A binder for this site on the sensor domain-containing protein must solve a problem of mixed chemistry. Nonpolar side chains on a set of strands lie among polar and acidic groups, with loops around the edges. Covering the nonpolar surface is generally favorable, but polar groups that lose their water along the way need new hydrogen-bond partners.

Target sequence: MLGTVAGLRVTEPAEDSLPEGAYRADKDECLPIAQLAFTDTPRPATARAVREFSGPGELPSTVGAMWVTVHQGDDARSALDDVRKALTECSGSFKVPGAPMIYRDLEPAQAPDLGDESVGFRFTTNLSGVSSPATYAVVRTDHILTTMVVITDTLPRPLLEAQLAKLPG

The starting design is an 84-residue minibinder with three helices: NEEIREFIREMRREGRDIKEAFRRSRFSLQQLELIRLFVVLIMEFEDYLDRLDDPELRREIRRRYVDRYYRLLREMRDDYYRNQ

The predicted pose of the binder on its target:
């Protein structure tokens, strides 16, 4: 365990490599969102680090993850543009082959107004009649993307701020 | 009733065991989503059973949520083995 920030326990996962093979969305316009749902980004990264966090207890009501990716050229800016485009075009529901969930009701959410630019969004994850919201923020600081998801309604802003404070510059 | 409360305690124990198993496997945001859906299922089941008076409706709700529970367990197990 790496520590506690704002009452949330932050840990480094045992292994965080991206799964092998192509993950796709069954709707092309939803692909950038699907990539984020697998802790990736819409554009290639040269480095990636993942942390997970949870509230207190053995079965906490607040869980989530954050990942930091380093990009070349304009790829960090382009990734945010890809997300913004998906927010206008990806509607209804979509699936990722190999994953059992249905993802639906993608909508913009309040951006955290951090970094050089940011985008916020939310969608519902559904499986077997049970649903939970997922709320995302993607923050660009120069060539670095910091992505956070909380699998509830409200992003833990103090944790996001703490992570951004660790970035160079 | 006490039988249902004992079953819910068993559901919570199973959830904790699966969460610990997930912690030792390859990280997957889907595992966090599955754990959260599992918690939601338990909370909804508990809430409905505490609030319903009708025995026939209580039996139908119990059947439905037990079915959802075993389906969710199956998906969690399948995800675990995919990430070994």
């Amino acid at each position: 365990m790496l520590g506690t920030v704002a009452g949330l326990r932050v840990t480094e996962p045992a292994e965080d490599s991206l799964p092998e093979g192509a993950y796709r969305a069954d709707k092309d316009e939803c692909l950038p969102i699907a990539q984020l749902a697998f802790t990736d980004t819409p554009r290639p990264a040269t480095a990636r680090a993942v942390r997970e966090f949870s509230g207190p207890g053995e079965l906490p009501s607040t869980v989530g993850a954050m990942w930091v990716t380093v990009h070349q050229g304009d790829d960090a800016r382009s990734a945010l543009d890809d997300v913004r485009k998906a927010l206008t075009e990806c509607s209804g529901s979509f699936k990722v082959p190999g994953a059992p969930m249905i993802y639906r009701d993608l909508e913009p959410a309040q951006a955290p107004d951090l970094g050089d630019e940011s985008v916020g969004f939310r969608f519902t994850t559904n499986l077997s009649g049970v649903s939970s919201p997922a709320t995302y923020a993607v923050v660009r600081t120069d060539h670095i993307l910091t992505t956070m998801v909380v699998i509830t309604d409200t992003l833990p802003r103090p944790l996001l701020e703490a992570q951004l404070a660790k970035l160079p510059g | 009733n006490e039988e249902i409360r004992e079953f819910i305690r068993e559901m919570r124990r199973e959830g904790r065991d699966i969460k610990e198993a997930f912690r030792r496997s390859r990280f997957s945001l889907q595992q966090l989503e599955l754990i959260r859906l599992f918690v939601v299922l338990i909370m909804e089941f508990e809430d409905y059973l505490d609030r319903l008076d009708d025995p026939e409706l209580r039996r139908e709700i119990r059947r439905r949520y037990v079915d959802r529970y075993y389906r969710l367990l199956r998906e969690m197990r399948d995800d675990y083995y995919r990430n070994q």

No affinity measurements support what follows; the structures and outcomes are all predictions. Each round edits the best design so far, called the baseline, and is compared with it.

## Round 1: E33Y, R68F

E33Y with R68F underperforms severely in silico and is discarded. In the baseline, binder E33 on helix 2 rests against target I151, and binder R68 on helix 3 meets target G129. The variant cannot be placed reliably, so its contacts are unknown. Tyrosine may be too bulky at position 33, but either edit could be responsible.

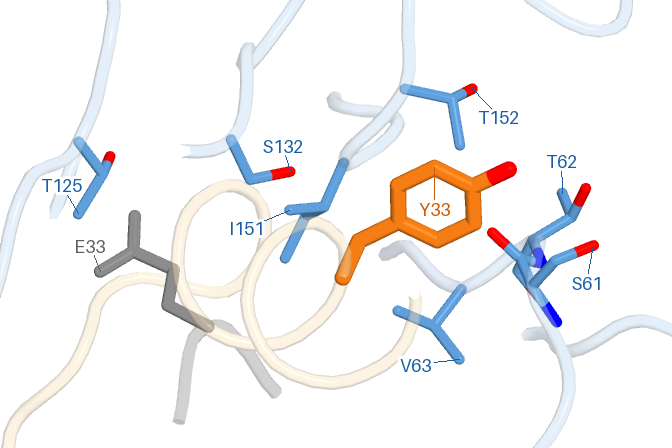
E33Y, with the variant laid onto the earlier pose, showing the old side chain in gray, the new in orange, and target residues including V63, S132 and I151 in blue. Here and below, any dashes link polar atoms that lie close in one sampled model; the text follows the consensus of the predictions, so the two can differ.

## Round 2: R12H, K19D, L37M

R12H, K19D and L37M are together predicted to be strongly deleterious, and the baseline stands. Before editing, binder R12 and K19 on helix 1 lie by target L59 and E58 respectively, while binder L37 on helix 2 covers target V130, S131 and S132. No dependable pose emerges afterward. Repulsion between the new aspartate and target E58 is one plausible cause.

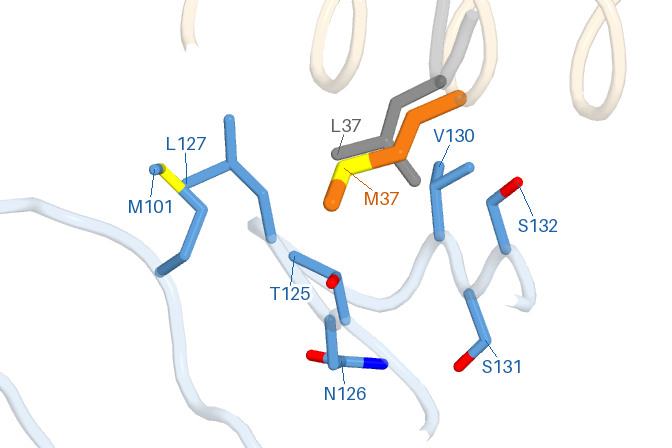
L37M beside target L127, V130, S131 and S132.

## Round 3: Q30M, V40K, L41W

With Q30M, V40K and L41W on helix 2, the design is predicted to bind far more weakly and is dropped. Binder Q30 originally hydrogen-bonds to the backbone of target A37, and binder V40 and L41 both touch target V130. The variant's placement is uncertain. A charge and a large ring may be poor partners for that small nonpolar valine, and methionine cannot reproduce glutamine's hydrogen bond.

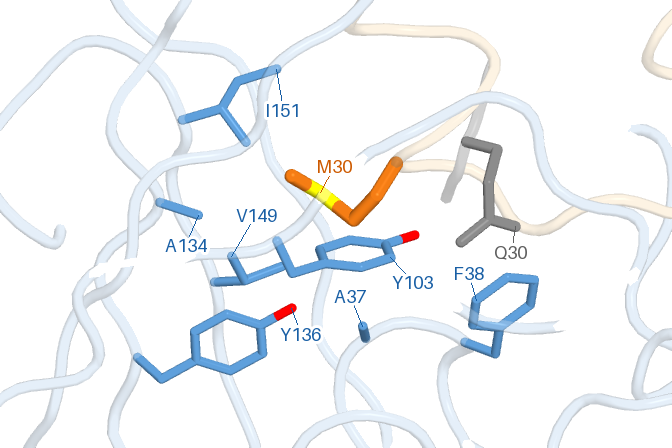
Q30M near target A37, F38 and Y103.

## Round 4: F27E, V39S

F27E with V39S outperforms the baseline by a wide margin in silico, and both edits are carried forward. Binder F27, in the loop before helix 2, contacts target P13, V50, E52 and A65 and shares a backbone hydrogen bond with target E15. The glutamate instead hydrogen-bonds to target Y23 and lies against target F38. Binder position 39 touches target L59 as either valine or serine.

The whole pose shifts. On helix 1, binder R16 loses its salt bridge to target E58, while binder R13 and D17 gain hydrogen bonds to target S128. The benefit may come from this new seating, and neither edit can be credited alone.

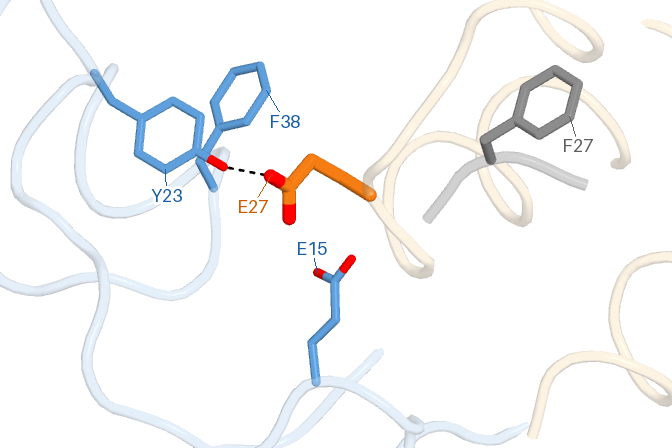
F27E with target E15, Y23 and F38, the old binder laid onto the new pose.

## Round 5: M11Q, D17H

M11Q and D17H, both on helix 1, are predicted to be neutral and are not kept. Binder position 11 has no lasting contact in either form. Histidine at 17 preserves the hydrogen bond to target S128, suggesting that this contact does not need a negative charge.

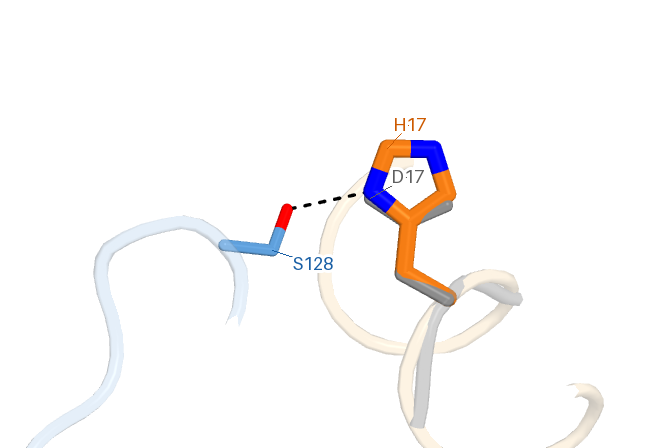
D17H next to target S128.

## Round 6: E14A, L29F, E33V

The variant carrying E14A, L29F and E33V is predicted to bind more tightly and becomes the baseline. On helix 2, binder F29 occupies the same patch as the leucine, formed by target T39, G64, A65 and V149. Binder V33 retains the contact with target I151 and adds target M101. On helix 1, alanine at 14 largely withdraws from target V130.

Both replaced glutamates had rested against nonpolar side chains, so removing them plausibly lowers the cost of stripping water from the interface. Binder Q30 also regains its hydrogen bond to the backbone of target A37. The individual contributions are unresolved.

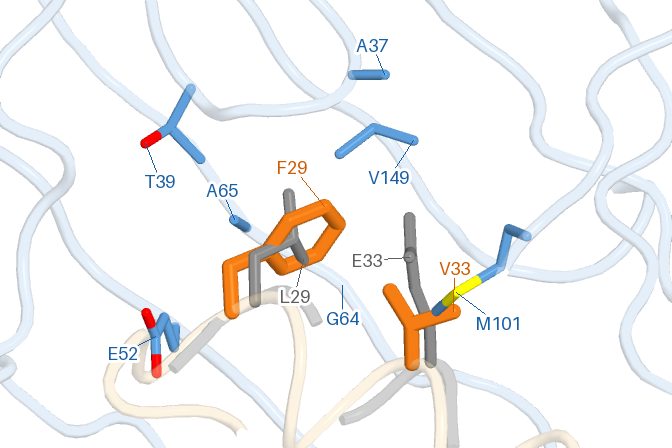
L29F and E33V among target T39, G64, A65, M101 and V149.

## Round 7: R26F, E44M, Y80F

Combining R26F, E44M and Y80F makes little difference in silico, so the baseline is unchanged. Binder loop position 26 stays peripheral, and M44 on helix 2 makes firmer contact with target V130. On helix 3, removing the hydroxyl of binder Y80 removes its hydrogen bonds to target T11 and E52. Those bonds may be worth little, or the methionine may compensate.

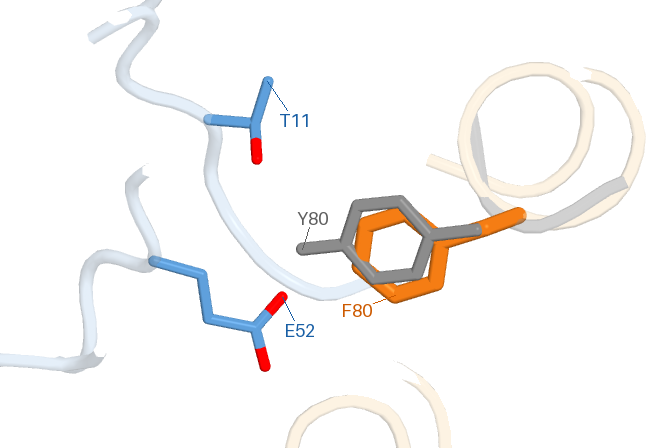
Y80F facing target T11 and E52.

## Round 8: R26T, Q30I

R26T plus Q30I is predicted to be neutral, and neither is retained. Binder position 26 goes from glancing contact to none that persists. Isoleucine at 30 gives up the hydrogen bond to target A37 but touches target F38 and M101, while binder V33 and L34 lose that methionine. This looks like an even trade.

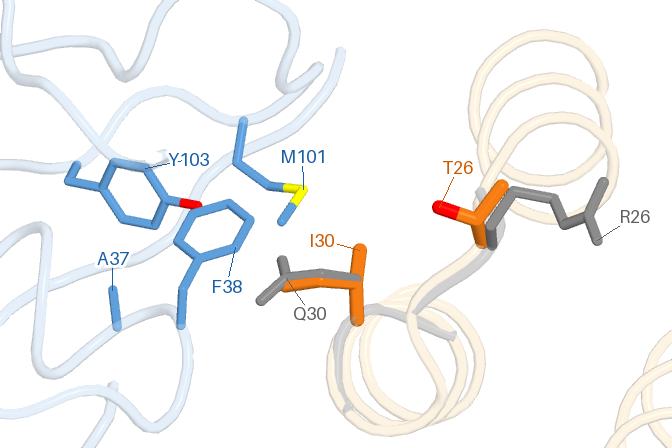
Q30I and R26T with target A37, F38, M101 and Y103.

## Round 9: A21F, Y81Q, Q84H

Much weaker binding is predicted for A21F, Y81Q and Q84H, which are set aside. Binder F21 extends beyond target P100 to G98 and A99, but binder D17 and I18 lose their hold on target S128 and V130. The ring may lever helix 1 away.

Near the binder's C-terminus, Q81 only grazes target R9, where tyrosine lay against both R9 and T11. Binder H84 exchanges a hydrogen bond to target T11 for one to target E52. Either region could account for the decline.

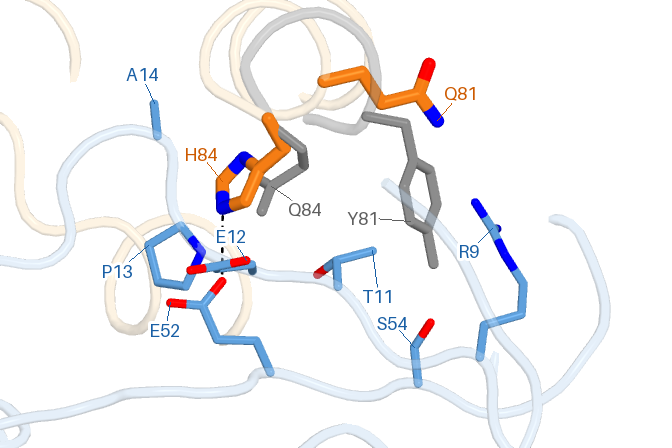
Q84H and Y81Q near target R9, T11, P13 and E52.

## Round 10: R13M, D17E

R13M with D17E performs on a par with the baseline in silico and is not adopted. Binder position 13 only brushes target S128 before and after. Glutamate at 17 still touches that serine but loses the hydrogen bond, which suggests that the bond is dispensable.

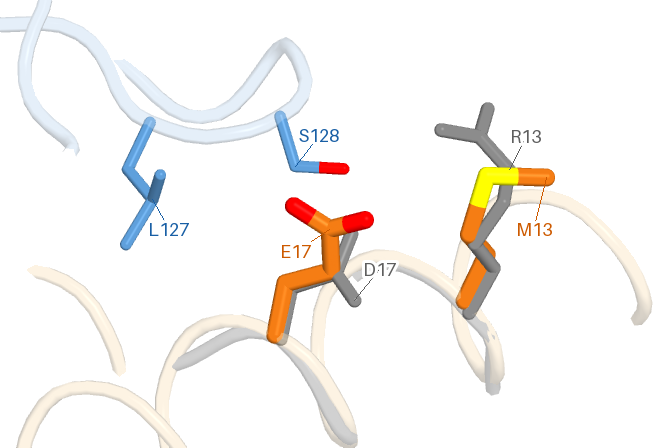
D17E and R13M beside target L127 and S128.

## Round 11: M43V, Q84N

The predicted effect of M43V and Q84N is neutral, leaving the baseline in place. Binder position 43 on helix 2 remains at the fringe of target L59. The shorter amide at 84 loses its hydrogen bond to target T11, while binder S39 and Y81 gain bonds to the target's P60 backbone and S54, possibly offsetting the loss.

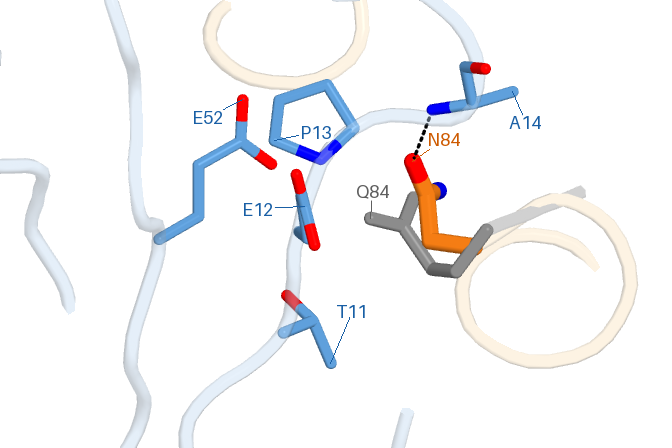
Q84N alongside target T11, E12, P13 and A14.

## Round 12: E27I, L34A, L37Y

E27I, L34A and L37Y together underperform in silico and are rejected. Isoleucine at 27 cannot hydrogen-bond to target Y23, and alanine at 34 on helix 2 no longer reaches target M101. Binder Y37 touches more of the target than leucine does and hydrogen-bonds to target T125, yet binder R36 loses its bond to the backbone of target I151. Binder R77 also approaches the like-charged target R9. The tyrosine's added contacts apparently fail to repay these changes.

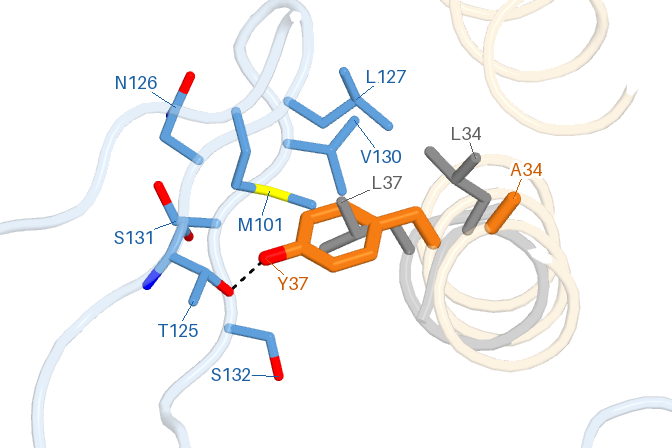
L37Y and L34A with target M101, T125, L127 and V130.

## Round 13: E27N, F29L

With E27N and F29L, predicted binding is about the same, and the baseline holds. Asparagine at 27 keeps the hydrogen bond to target Y23 and adds one to the backbone of target F38, so a charge seems unnecessary. Leucine at 29 still meets target T39 and V149, hinting that the aromatic ring was not the main source of the gain in round 6.

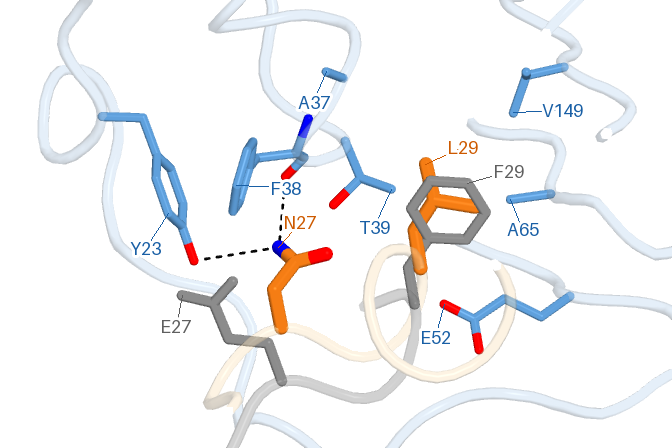
F29L and E27N near target Y23, F38, T39 and V149.

## Round 14: Q30L, R36N

Q30L and R36N are predicted to be neutral as a pair and go no further. Leucine at 30 trades target A37 and F38 for target M101. Binder R36, on helix 2, hydrogen-bonds to the backbone of target P60 and I151; asparagine instead bonds to the target's S61 backbone and S132, still touching V63 and I151. This polar pocket appears to accept more than one arrangement.

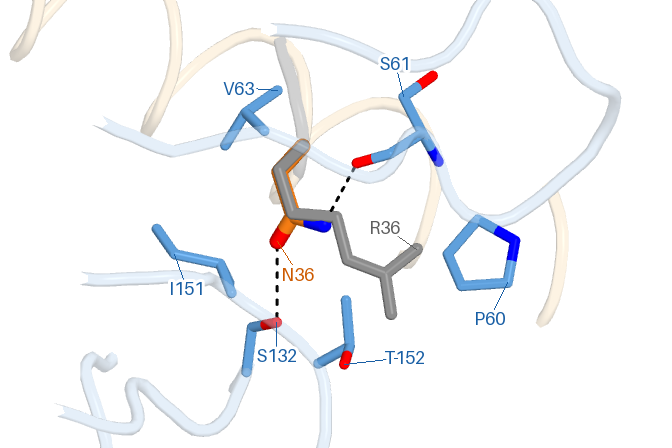
R36N among target P60, S61, V63, S132 and I151.

## Round 15: E27N, F29R, L37N

The set E27N, F29R and L37N is predicted to be highly deleterious and is discarded. Binder R29 hydrogen-bonds to the backbone of target A37 but brings a charge against target A65 and V149. Binder N37 bonds to target S132 while putting an amide against target V130, and binder N27 loses target Y23 this time. Since E27N was tolerated in round 13, burying polar groups at 29 or 37 is the likelier cause.

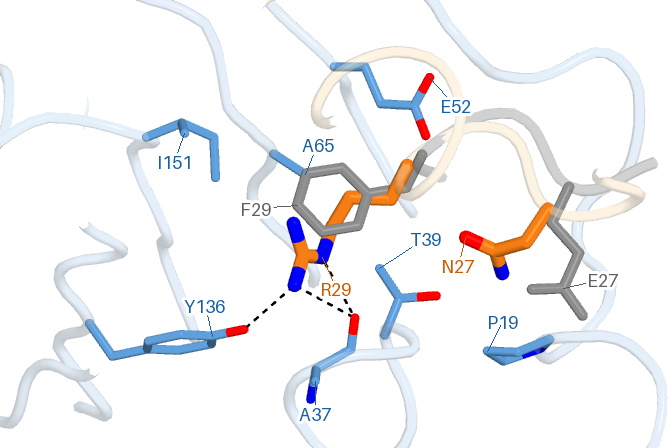
F29R and E27N with target P19, A37, T39 and A65.

## Round 16: R77M, Q84K

R77M with Q84K matches the baseline in silico and does not replace it. On helix 3, methionine at 77 stays against target P60 but lacks arginine's hydrogen bond to the backbone of target G57. Binder K84 lies along target T11, E12 and P13 without glutamine's bond to T11. Neither bond seems essential.

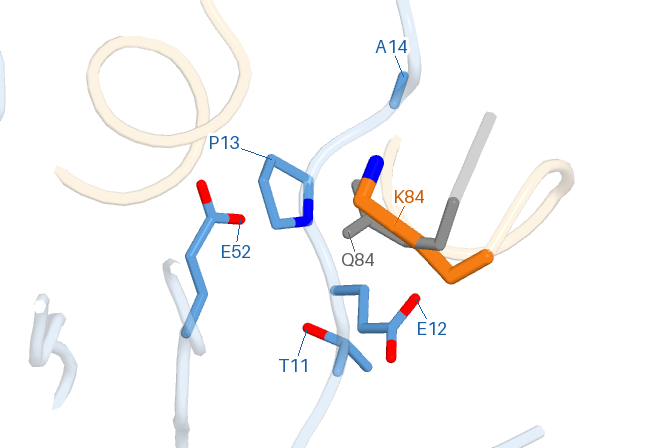
Q84K beside target T11, E12 and P13.

## Round 17: Y70F, Y81F

Y70F and Y81F leave predicted binding essentially unchanged, so both tyrosines stay. These helix 3 rings keep their partners: target E58 and L59 for binder position 70, and target R9 and T11 for position 81. The rings probably matter more than their hydroxyls.

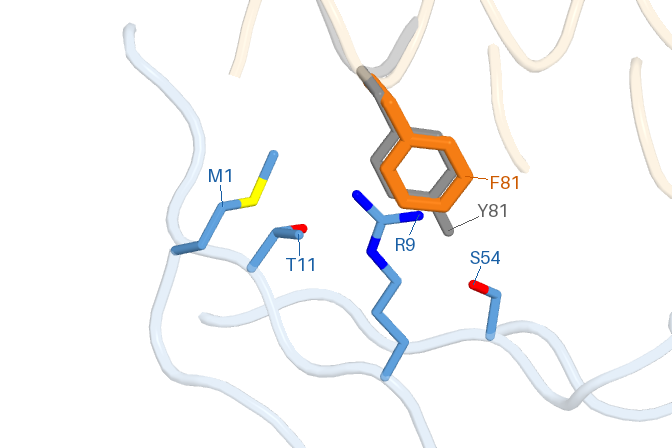
Y81F near target R9, T11 and S54.

## Round 18: E27Y, R36K, R77M

E27Y, R36K and R77M are jointly predicted to be neutral and are not carried forward. Binder Y27 replaces the hydrogen bond to target Y23 with contacts to target L18, P19 and F38. Binder K36 bonds to the backbone of target P60 and S61, and binder M77 again keeps target P60 while losing G57. Added nonpolar contact may balance the lost bonds.

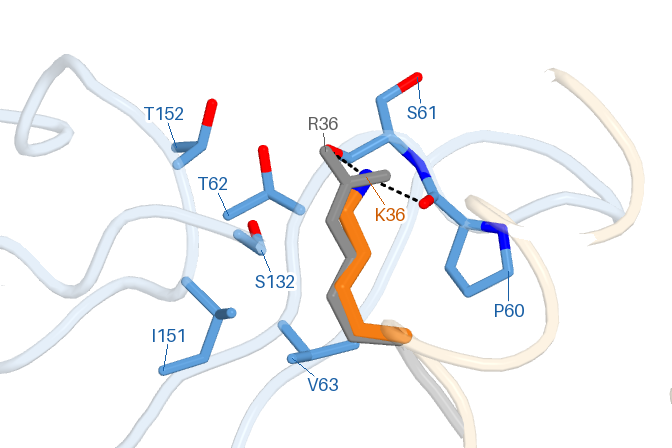
R36K among target P60, S61, V63 and I151.

## The resulting design

The best design is the baseline from round 6, which carries E14A, F27E, L29F, E33V and V39S and far outperforms the start in silico.

Final sequence: NEEIREFIREMRRAGRDIKEAFRRSRESFQQLVLIRLFSVLIMEFEDYLDRLDDPELRREIRRRYVDRYYRLLREMRDDYYRNQ

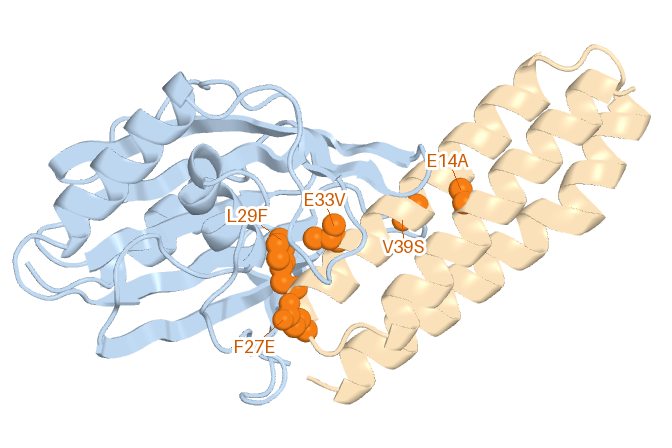
The final complex, with the target pale blue, the binder pale orange and side chains that differ from the start as orange spheres.

## What the target wants

The predictions favor an interface centered on a largely nonpolar face of binder helix 2. That means phenylalanine or leucine at 29 against target T39 and V149, a compact residue such as valine at 33 against target I151, and leucine at 34 beside target M101. Binder L37, V40 and L41 cover target V130. Because every edit was tested alongside others, these preferences are inferences.

Polar positions allow more choice. Binder position 36 suits a hydrogen-bond donor that reaches the target backbone around P60 and S61, whether arginine, lysine or asparagine. Position 27 accepts glutamate or asparagine directed at target Y23, or tyrosine lying nearby, and position 30 takes glutamine, isoleucine or leucine. On the flanks, the favored designs keep alanine at 21 and aromatic rings at 70 and 81, while individual hydrogen bonds from 17, 77, 80 and 84 appear expendable.

The predictions argue against charged or polar side chains at binder positions 29, 37 and 40, and against large rings at 21, 33, 37 and 41, each of which appears only in variants that underperform. They favor preserving the fit of the nonpolar core over adding hydrogen bonds or contacts at its expense.